# Substitutions in a nanobody against a TfoX C-terminal domain

The binder covers a largely helical surface of a TfoX C-terminal domain-containing protein, where hydrophobic side chains lie among charged ones. It is a nanobody, with three binding loops, CDR1 to CDR3, on a supporting framework.

Target sequence: MSQLTNLPNIGKILEKQLNTVGIKTIEDLKEIGSKEAWLKIREIDDSACYNRLCGLEGAIQNIRWFDLSDKDKKDLKDFYQFCK

Starting binder: QVQLQESGGGLVQAGGSLRLSCAASGSISGIIIVGWYRQAPGKLRELVAAIYYTGFAFYADSVKGRFTISRDNAKNTVYLQMNSLKAEDTAVYYCNALQSTSVESVNYWGQGTQVTVSS

Predicted starting complex, target first:
């Protein structure tokens, strides 16, 4: 079963949000990417935070969010700050 | 330092089109996002559209389908094509570029270009 909750960092609440915005599989998430997925979630949940963005990227890379490289964390932070 | 030169604003009738340009010069290495914000009198500045260094573009809901952001890397210029303009698009439009280094991230702003949509 290719449920998103099999990925690191993705719990039931985040899976529901991803499904709501049309992202149902890991392949969907990898194709759209963490940044676009996060933007879509923010449209339905204005509390979407930097940690959720990191969680999505970690899920794509199949690692815990706090194990993201410093380069990736900075890239995500720059994107987050630009958007809000 | 990065300098941003905006152009292309002006007065246009509703339903018309404008193309804004934002040319970047100076120490432009490390610019990862270029975007357009707009501010109408008495309103908060809002993000309109942006393009990430990978080519990923994103838009405010109010302009999706009408505005297109694009980039010409050879000219270090980002364009905002604005079609089907409405009165509510009237604002000062600002170009913003985010330059990211290993140590810090810095936003640069243009001076703004007025877009006025009349009926």
């Amino acid at each position: 079963m290719s449920q998103l909750t099999n990925l690191p960092n993705i719990g039931k609440i985040l899976e529901k949000q991803l499904n709501t915005v049309g992202i149902k599989t890991i392949e969907d998430l990898k194709e759209i990417g963490s940044k676009e997925a996060w933007l879509k979630i923010r449209e339905i949940d204005d509390s979407a935070c930097y940690n959720r963005l990191c969680g999505l990227e970690g899920a794509i890379q199949n690692i815990r969010w706090f194990d993201l490289s410093d380069k990736d964390k900075k890239d995500l932070k720059d994107f987050y700050q630009f958007c809000k | 330092q990065v300098q941003l030169q905006e152009s292309g604003g002006g007065l246009v009738q509703a339903g018309g089109s404008l193309r804004l340009s934002c040319a970047a010069s100076g120490s432009i290495s490390g610019i990862i996002i270029v975007g357009w914000y707009r501010q109408a009198p008495g309103k908060l500045r809002e993000l309109v559209a942006a393009i990430y260094y990978t080519g990923f573009a994103f838009y405010a809901d109010s302009v999706k389908g009408r505005f297109t952001i694009s980039r010409d890397n050879a000219k270090n210029t980002v364009y905002l094509q604005m079609n089907s303009l409405k009165a509510e698009d009237t604002a000062v439009y600002y170009c913003n570029a985010l330059q990211s280094t290993s140590v810090e991230s810095v936003n640069y702003w243009g001076q703004g270009t007025q877009v006025t949509v009349s009926s």

Every structure and outcome here comes from computation, with nothing measured in an assay. Numbering is sequential along each chain, without an antibody scheme, and residues belong to the binder unless assigned to the target. Each variant is made from and compared with the reference, the best design so far.

## L98Y and S100T

Is the L98Y, S100T variant predicted to bind better than the starting design? No, it is predicted to be poorer. In CDR3, Leu98 rests against target Asp78 and Phe82, while Ser100 hydrogen-bonds to target Lys74 and Asp78. Added bulk may disturb either, but the variant cannot be placed reliably.

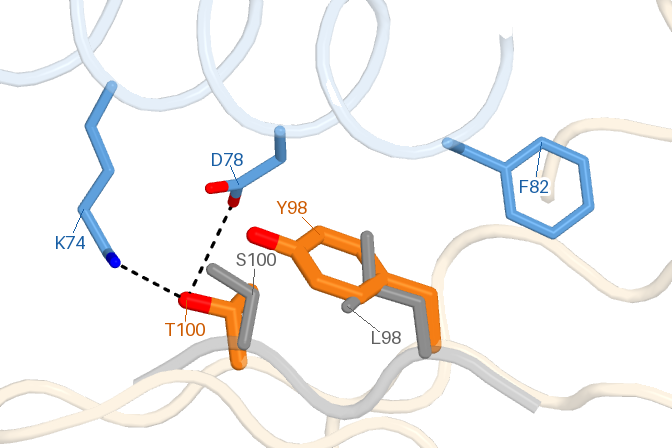
L98Y and S100T near target Lys74, Asp78 and Phe82, with old side chains gray, new ones orange and target residues blue. Throughout, dashed lines are the polar contacts of just the one model drawn; some don't hold up in repeat predictions, and the text doesn't count them.

## V103M and V106T

Does binding survive V103M and V106T intact? Yes, predicted binding improves, and this becomes the reference. Val103 only grazes target Lys74, and neither new CDR3 residue makes a lasting contact. Framework Asp61 and Lys64 gain salt bridges to target Lys40 and Glu36, respectively, so the benefit may be indirect.

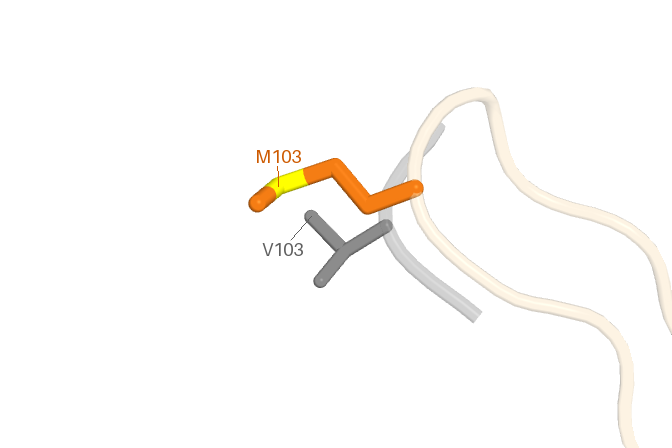
V103M, with the old binder laid onto the new pose and no target residue close enough to draw.

## G35Y

Is G35Y expected to increase affinity? No, a large decrease is expected. Gly35 in CDR1 just brushes target Phe82, and the variant has no dependable binding position. Lacking a side chain, glycine probably leaves room that a tyrosine ring would fill.

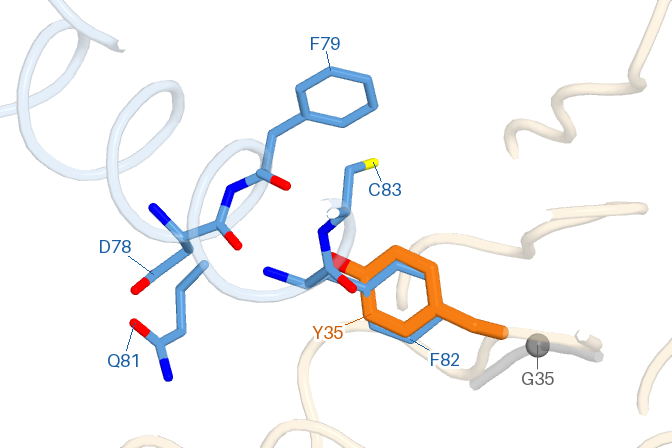
G35Y laid onto the earlier pose, near target Phe79, Phe82 and Cys83.

## F58H and L98R

Do F58H and L98R weaken or strengthen the grip? They greatly weaken the predicted grip. Phe58 in CDR2 lies against target Leu39, Phe79 and Cys83, and Leu98 against target Asp78 and Gln81. Polar or charged replacements may suit this packing poorly, but no trustworthy pose emerges and neither can be singled out.

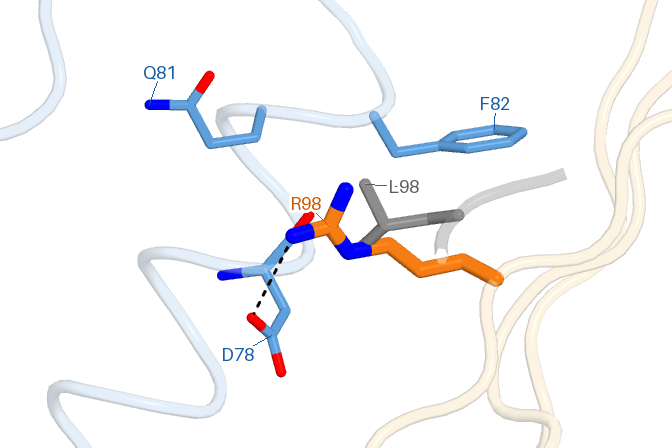
L98R beside target Asp78, Gln81 and Phe82.

## F58I

Is binding impaired by F58I? No, predicted binding is preserved, and the reference keeps Phe58. Isoleucine retains target Phe79 while trading target Leu39 and Cys83 for Lys35 and Glu36. In this setting, an aromatic ring seems dispensable.

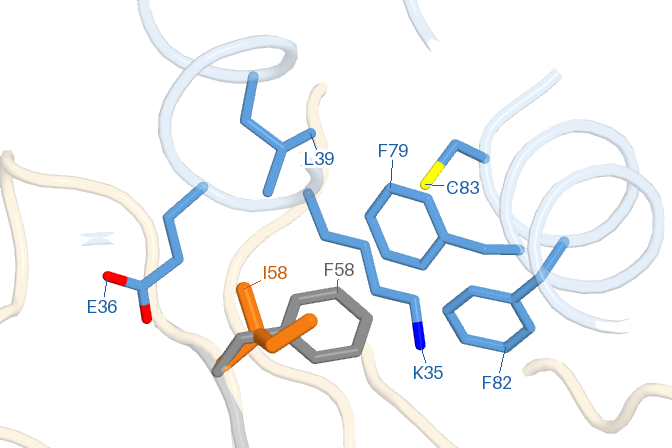
F58I among target Lys35, Glu36, Leu39, Phe79 and Cys83.

## A50L

Is the A50L variant a better binder than the reference? Yes, it is predicted to be better, and Leu50 is carried forward. Ala50 in CDR2 reaches only target Phe82, whereas leucine also reaches target Phe79, as Tyr52 now does. Fuller coverage of these hydrophobic rings plausibly explains the gain.

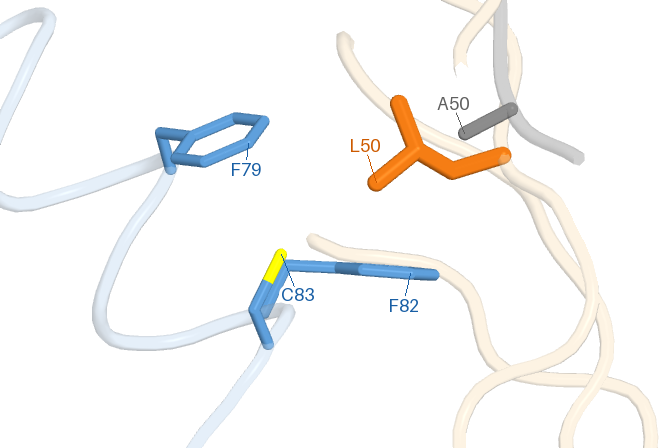
A50L beside target Phe79, Phe82 and Cys83.

## V34T

Does binding survive V34T intact? No, predicted binding weakens. Either side chain at this CDR1 position merely skims target Phe82, so direct contacts do not explain the result. Elsewhere, Tyr52 loses its hydrogen bond to target Lys35, which may contribute.

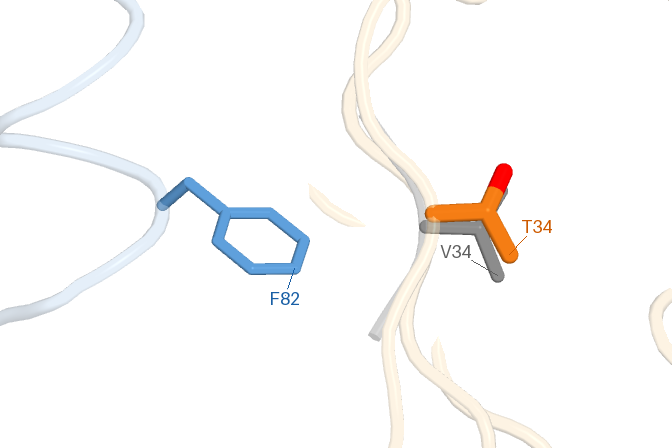
V34T near target Phe82.

## G30S and S105T

Are G30S and S105T expected to raise affinity? No, a steep fall is expected. Gly30 in CDR1 has no stable target contact, while Ser105 in CDR3 hydrogen-bonds to target Lys74 and Asp78, with a backbone bond to target Gln81. The variant's placement is uncertain. Either lost glycine flexibility or disturbed hydrogen bonding could be responsible.

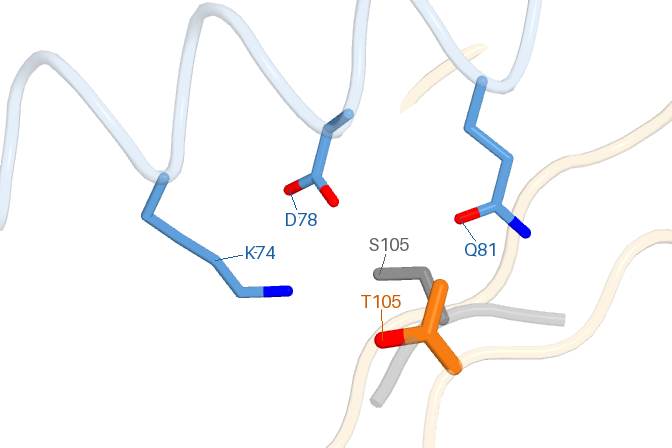
S105T laid onto the earlier pose, near target Lys74, Asp78 and Gln81.

## Y52L and M103E

Is binding impaired by Y52L and M103E? Not at all: predicted binding is enhanced, and both enter the reference. Tyr52 in CDR2 hydrogen-bonds to target Lys35 and touches target Phe79. Leucine packs against both and against target Glu36, while position 103 still has no steady partner.

The binder shifts, bringing Ile33 onto target Phe79 and Leu50 onto target Cys83. A smaller residue 52 may allow better seating, although the charge of Glu103 could also matter.

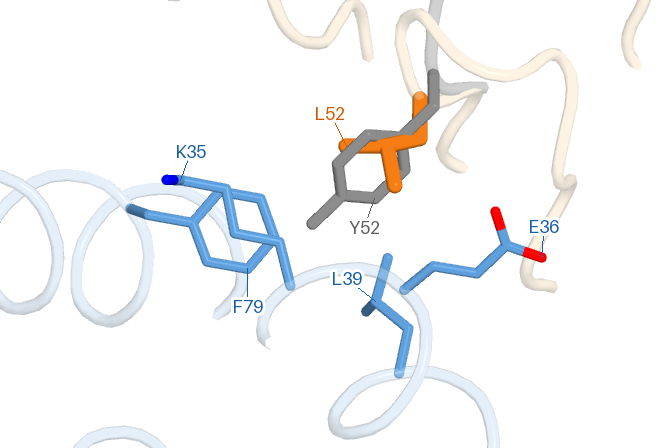
Y52L, with the old binder laid onto the new pose, near target Lys35, Glu36 and Phe79.

## I32N and F56Y

Will the I32N, F56Y variant bind worse? Yes, it is predicted to. Ile32 in CDR1 leans on target Lys35, a contact asparagine gives up. In CDR2, Tyr56 keeps the ring's packing against target Glu36, Leu39 and Lys40 and adds a hydrogen bond to target Glu43. The lost packing may outweigh that bond.

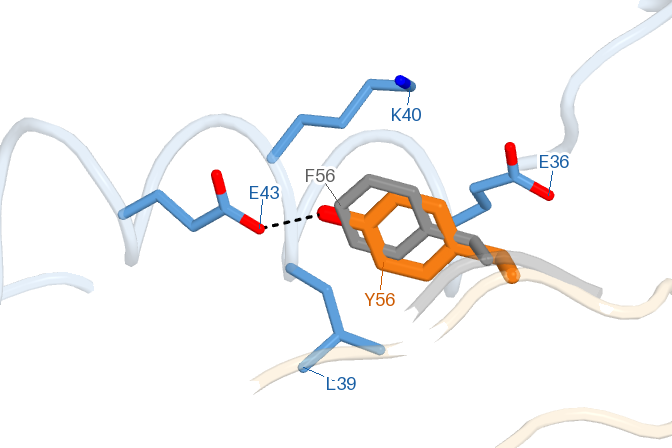
F56Y among target Glu36, Leu39, Lys40 and Glu43.

## I33M

Does I33M make a better binder? No, the prediction is a far poorer one. Both side chains at this CDR1 position meet target Phe79 and Phe82. However, Ile32 and Leu52 lose target Lys35, and Leu52 also loses target Phe79. The longer, unbranched methionine may unsettle its neighbors.

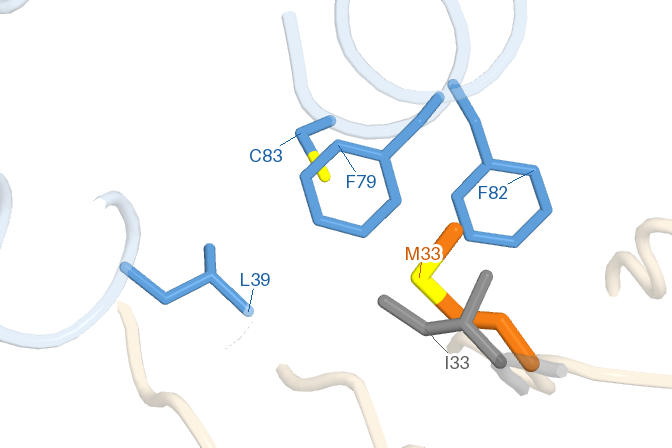
I33M beside target Leu39, Phe79, Phe82 and Cys83.

## N107P

Does binding survive N107P intact? Yes, modelled binding improves, and Pro107 joins the reference. Asn107 in CDR3 hardly reaches target Phe82, and proline makes no persistent contact. Framework Tyr37 gains a hydrogen bond to the backbone of target Lys84, while Ser105 loses one to target Asp78. Proline may help by restricting the loop's shape.

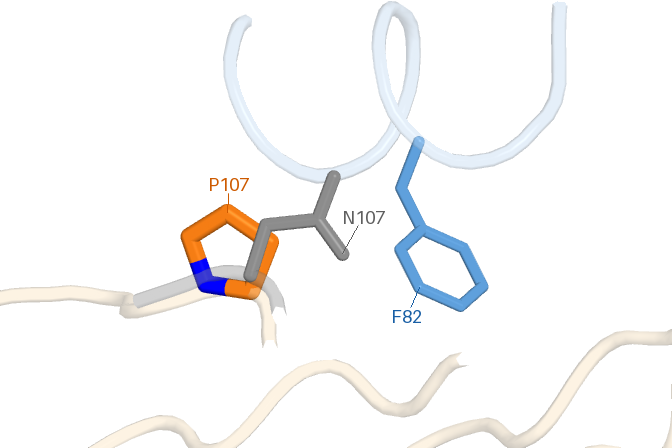
N107P near target Phe82.

## V34A

Is V34A expected to increase affinity? No, little change is expected, so Val34 stays. Alanine, like valine, only brushes target Phe82. Taken with V34T, this suggests that polarity matters more here than a loss of bulk.

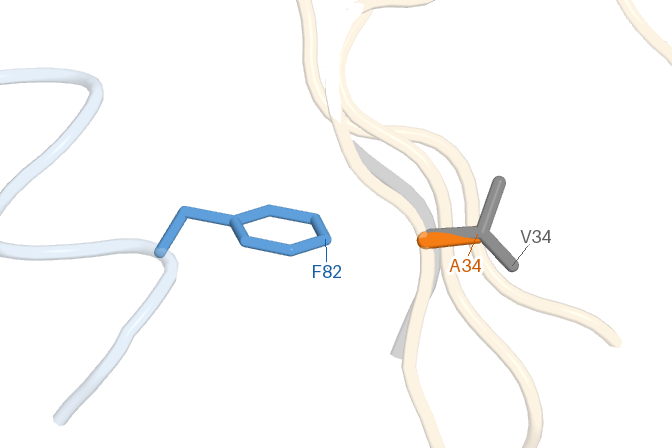
V34A near target Phe82.

## L98F

Does L98F weaken or strengthen the grip? It sharply weakens the computed grip. Leu98 now sits against target Phe79 and Phe82. Phenylalanine keeps both and adds target Asp78, but Leu52 loses target Phe79. The rigid ring may crowd a site that leucine already fits.

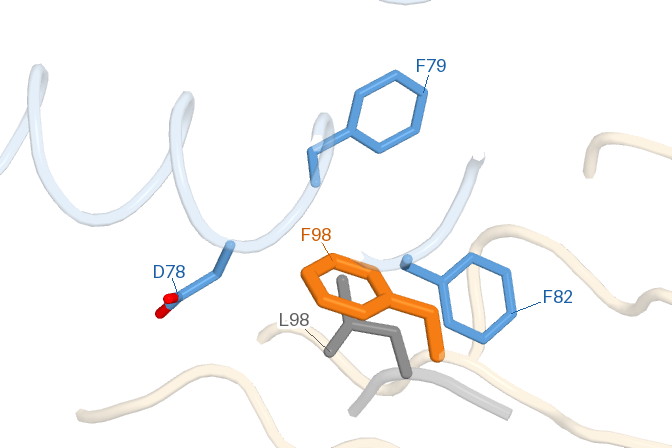
L98F beside target Asp78, Phe79 and Phe82.

## L52I and F56I

Is binding impaired by L52I and F56I? Yes, predicted binding is severely impaired. Leu52 packs against target Glu36 and Phe79, whereas Ile52 only grazes target Lys35 and Phe79. Phe56 covers target Glu36, Leu39, Lys40 and Glu43, but Ile56 holds none of them, and the binder moves. Both replacements are hydrophobic, which points to shape and reach, though their effects cannot be separated.

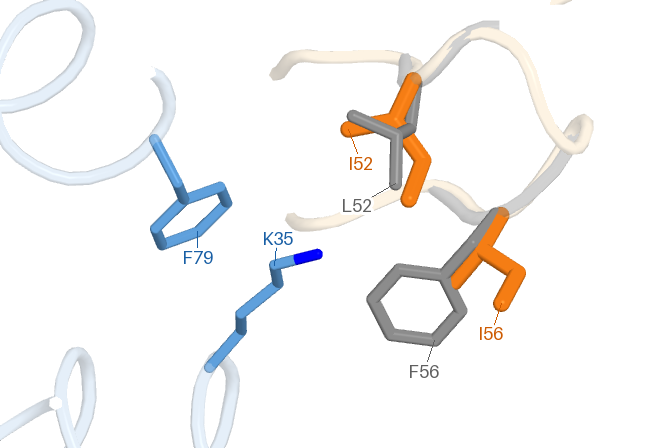
L52I and F56I, with the old binder laid onto the new pose, near target Lys35 and Phe79.

## F56Y and S105T

Will the F56Y, S105T variant bind worse? No, it is predicted to bind about equally, and neither substitution is kept. Tyr56 turns packing against target Glu43 into a hydrogen bond. Thr105 keeps serine's contact with target Asp78, adds a hydrogen bond to it and reaches target Asp75.

The new bonds may merely replace bonds to water. This tolerance casts suspicion on I32N and G30S in the earlier pairs, although the references differ.

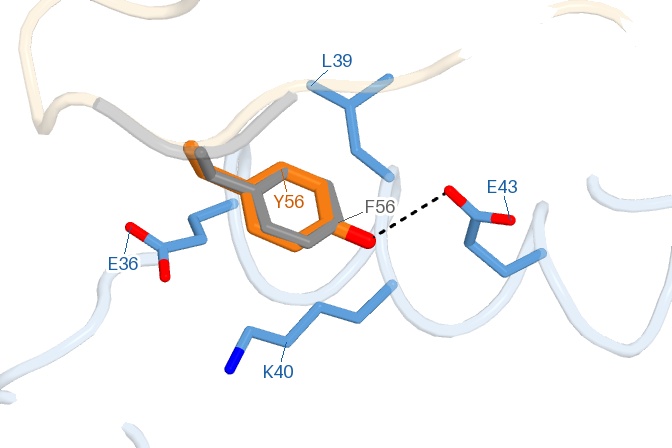
F56Y beside target Glu36, Leu39, Lys40 and Glu43.

## T54S and F58L

Is the T54S, F58L variant a better binder? No, it is modelled as poorer. Ser54 in CDR2 preserves threonine's hydrogen bond to target Glu36. Phe58 now spans target Leu39, Arg42 and Glu43, and leucine misses the arginine. Tyr37 also loses its bond to target Lys84. Reduced coverage is a plausible cause, but T54S cannot be excluded.

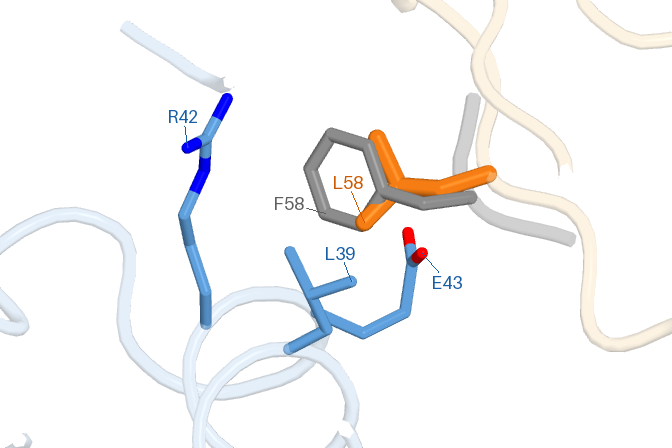
F58L beside target Leu39, Arg42 and Glu43.

## G35N

Does binding survive G35N intact? No, predicted binding weakens greatly. Asparagine presses on target Phe82, which glycine scarcely touches, and Leu50 loses that ring. As with G35Y, a side chain here seems to take up needed space.

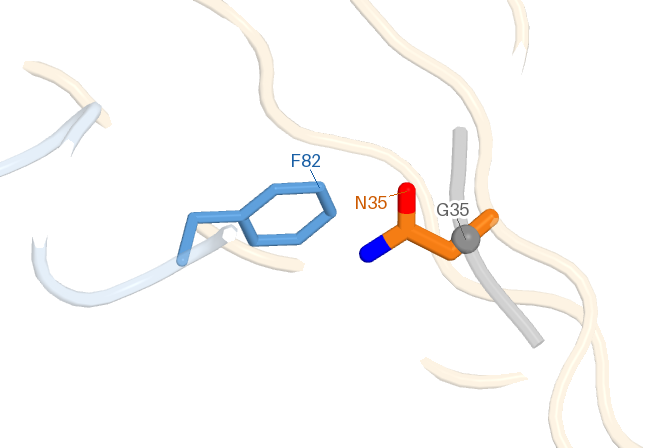
G35N beside target Phe82.

## A50L, Y52L, V103E, V106T and N107P together

The best design overall carries these five substitutions and is predicted to bind far better than the start, with a confidently modelled interface.

Final binder: QVQLQESGGGLVQAGGSLRLSCAASGSISGIIIVGWYRQAPGKLRELVALILYTGFAFYADSVKGRFTISRDNAKNTVYLQMNSLKAEDTAVYYCNALQSTSEESTPYWGQGTQVTVSS

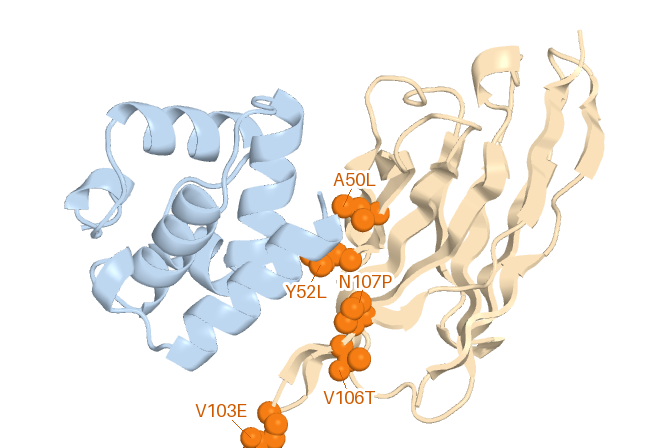
The final complex, with the target pale blue, the binder pale orange and side chains that differ from the start as orange spheres.

## What this target wants

The predictions favor a closely fitted aliphatic cluster around target Phe79 and Phe82, made of Ile33, Leu50, Leu52 and Leu98, with Gly35 leaving room. Beside it, they favor rings at binder positions 56 and 58, across the helix bearing target Leu39 and Glu43. Phenylalanine serves at both, though tyrosine appears tolerated at 56, as does isoleucine at 58 in an earlier pose.

Around this center, Ile32 packs against target Lys35. Hydrogen bonds join Tyr37 to the backbone of target Phe82 and Lys84, Thr54 to target Glu36, and Ser100 to target Asp75. Proline is favored at 107 despite having no steady contact.

The predictions argue against filling the space at binder position 35, and against methionine at 33, threonine at 34 and phenylalanine at 98. With less certainty, because they come in pairs, they also disfavor tyrosine or arginine at 98, asparagine at 32, isoleucine at 52 and 56, and histidine or leucine at 58. Added contacts or hydrogen bonds alone do not ensure better predicted binding on this surface.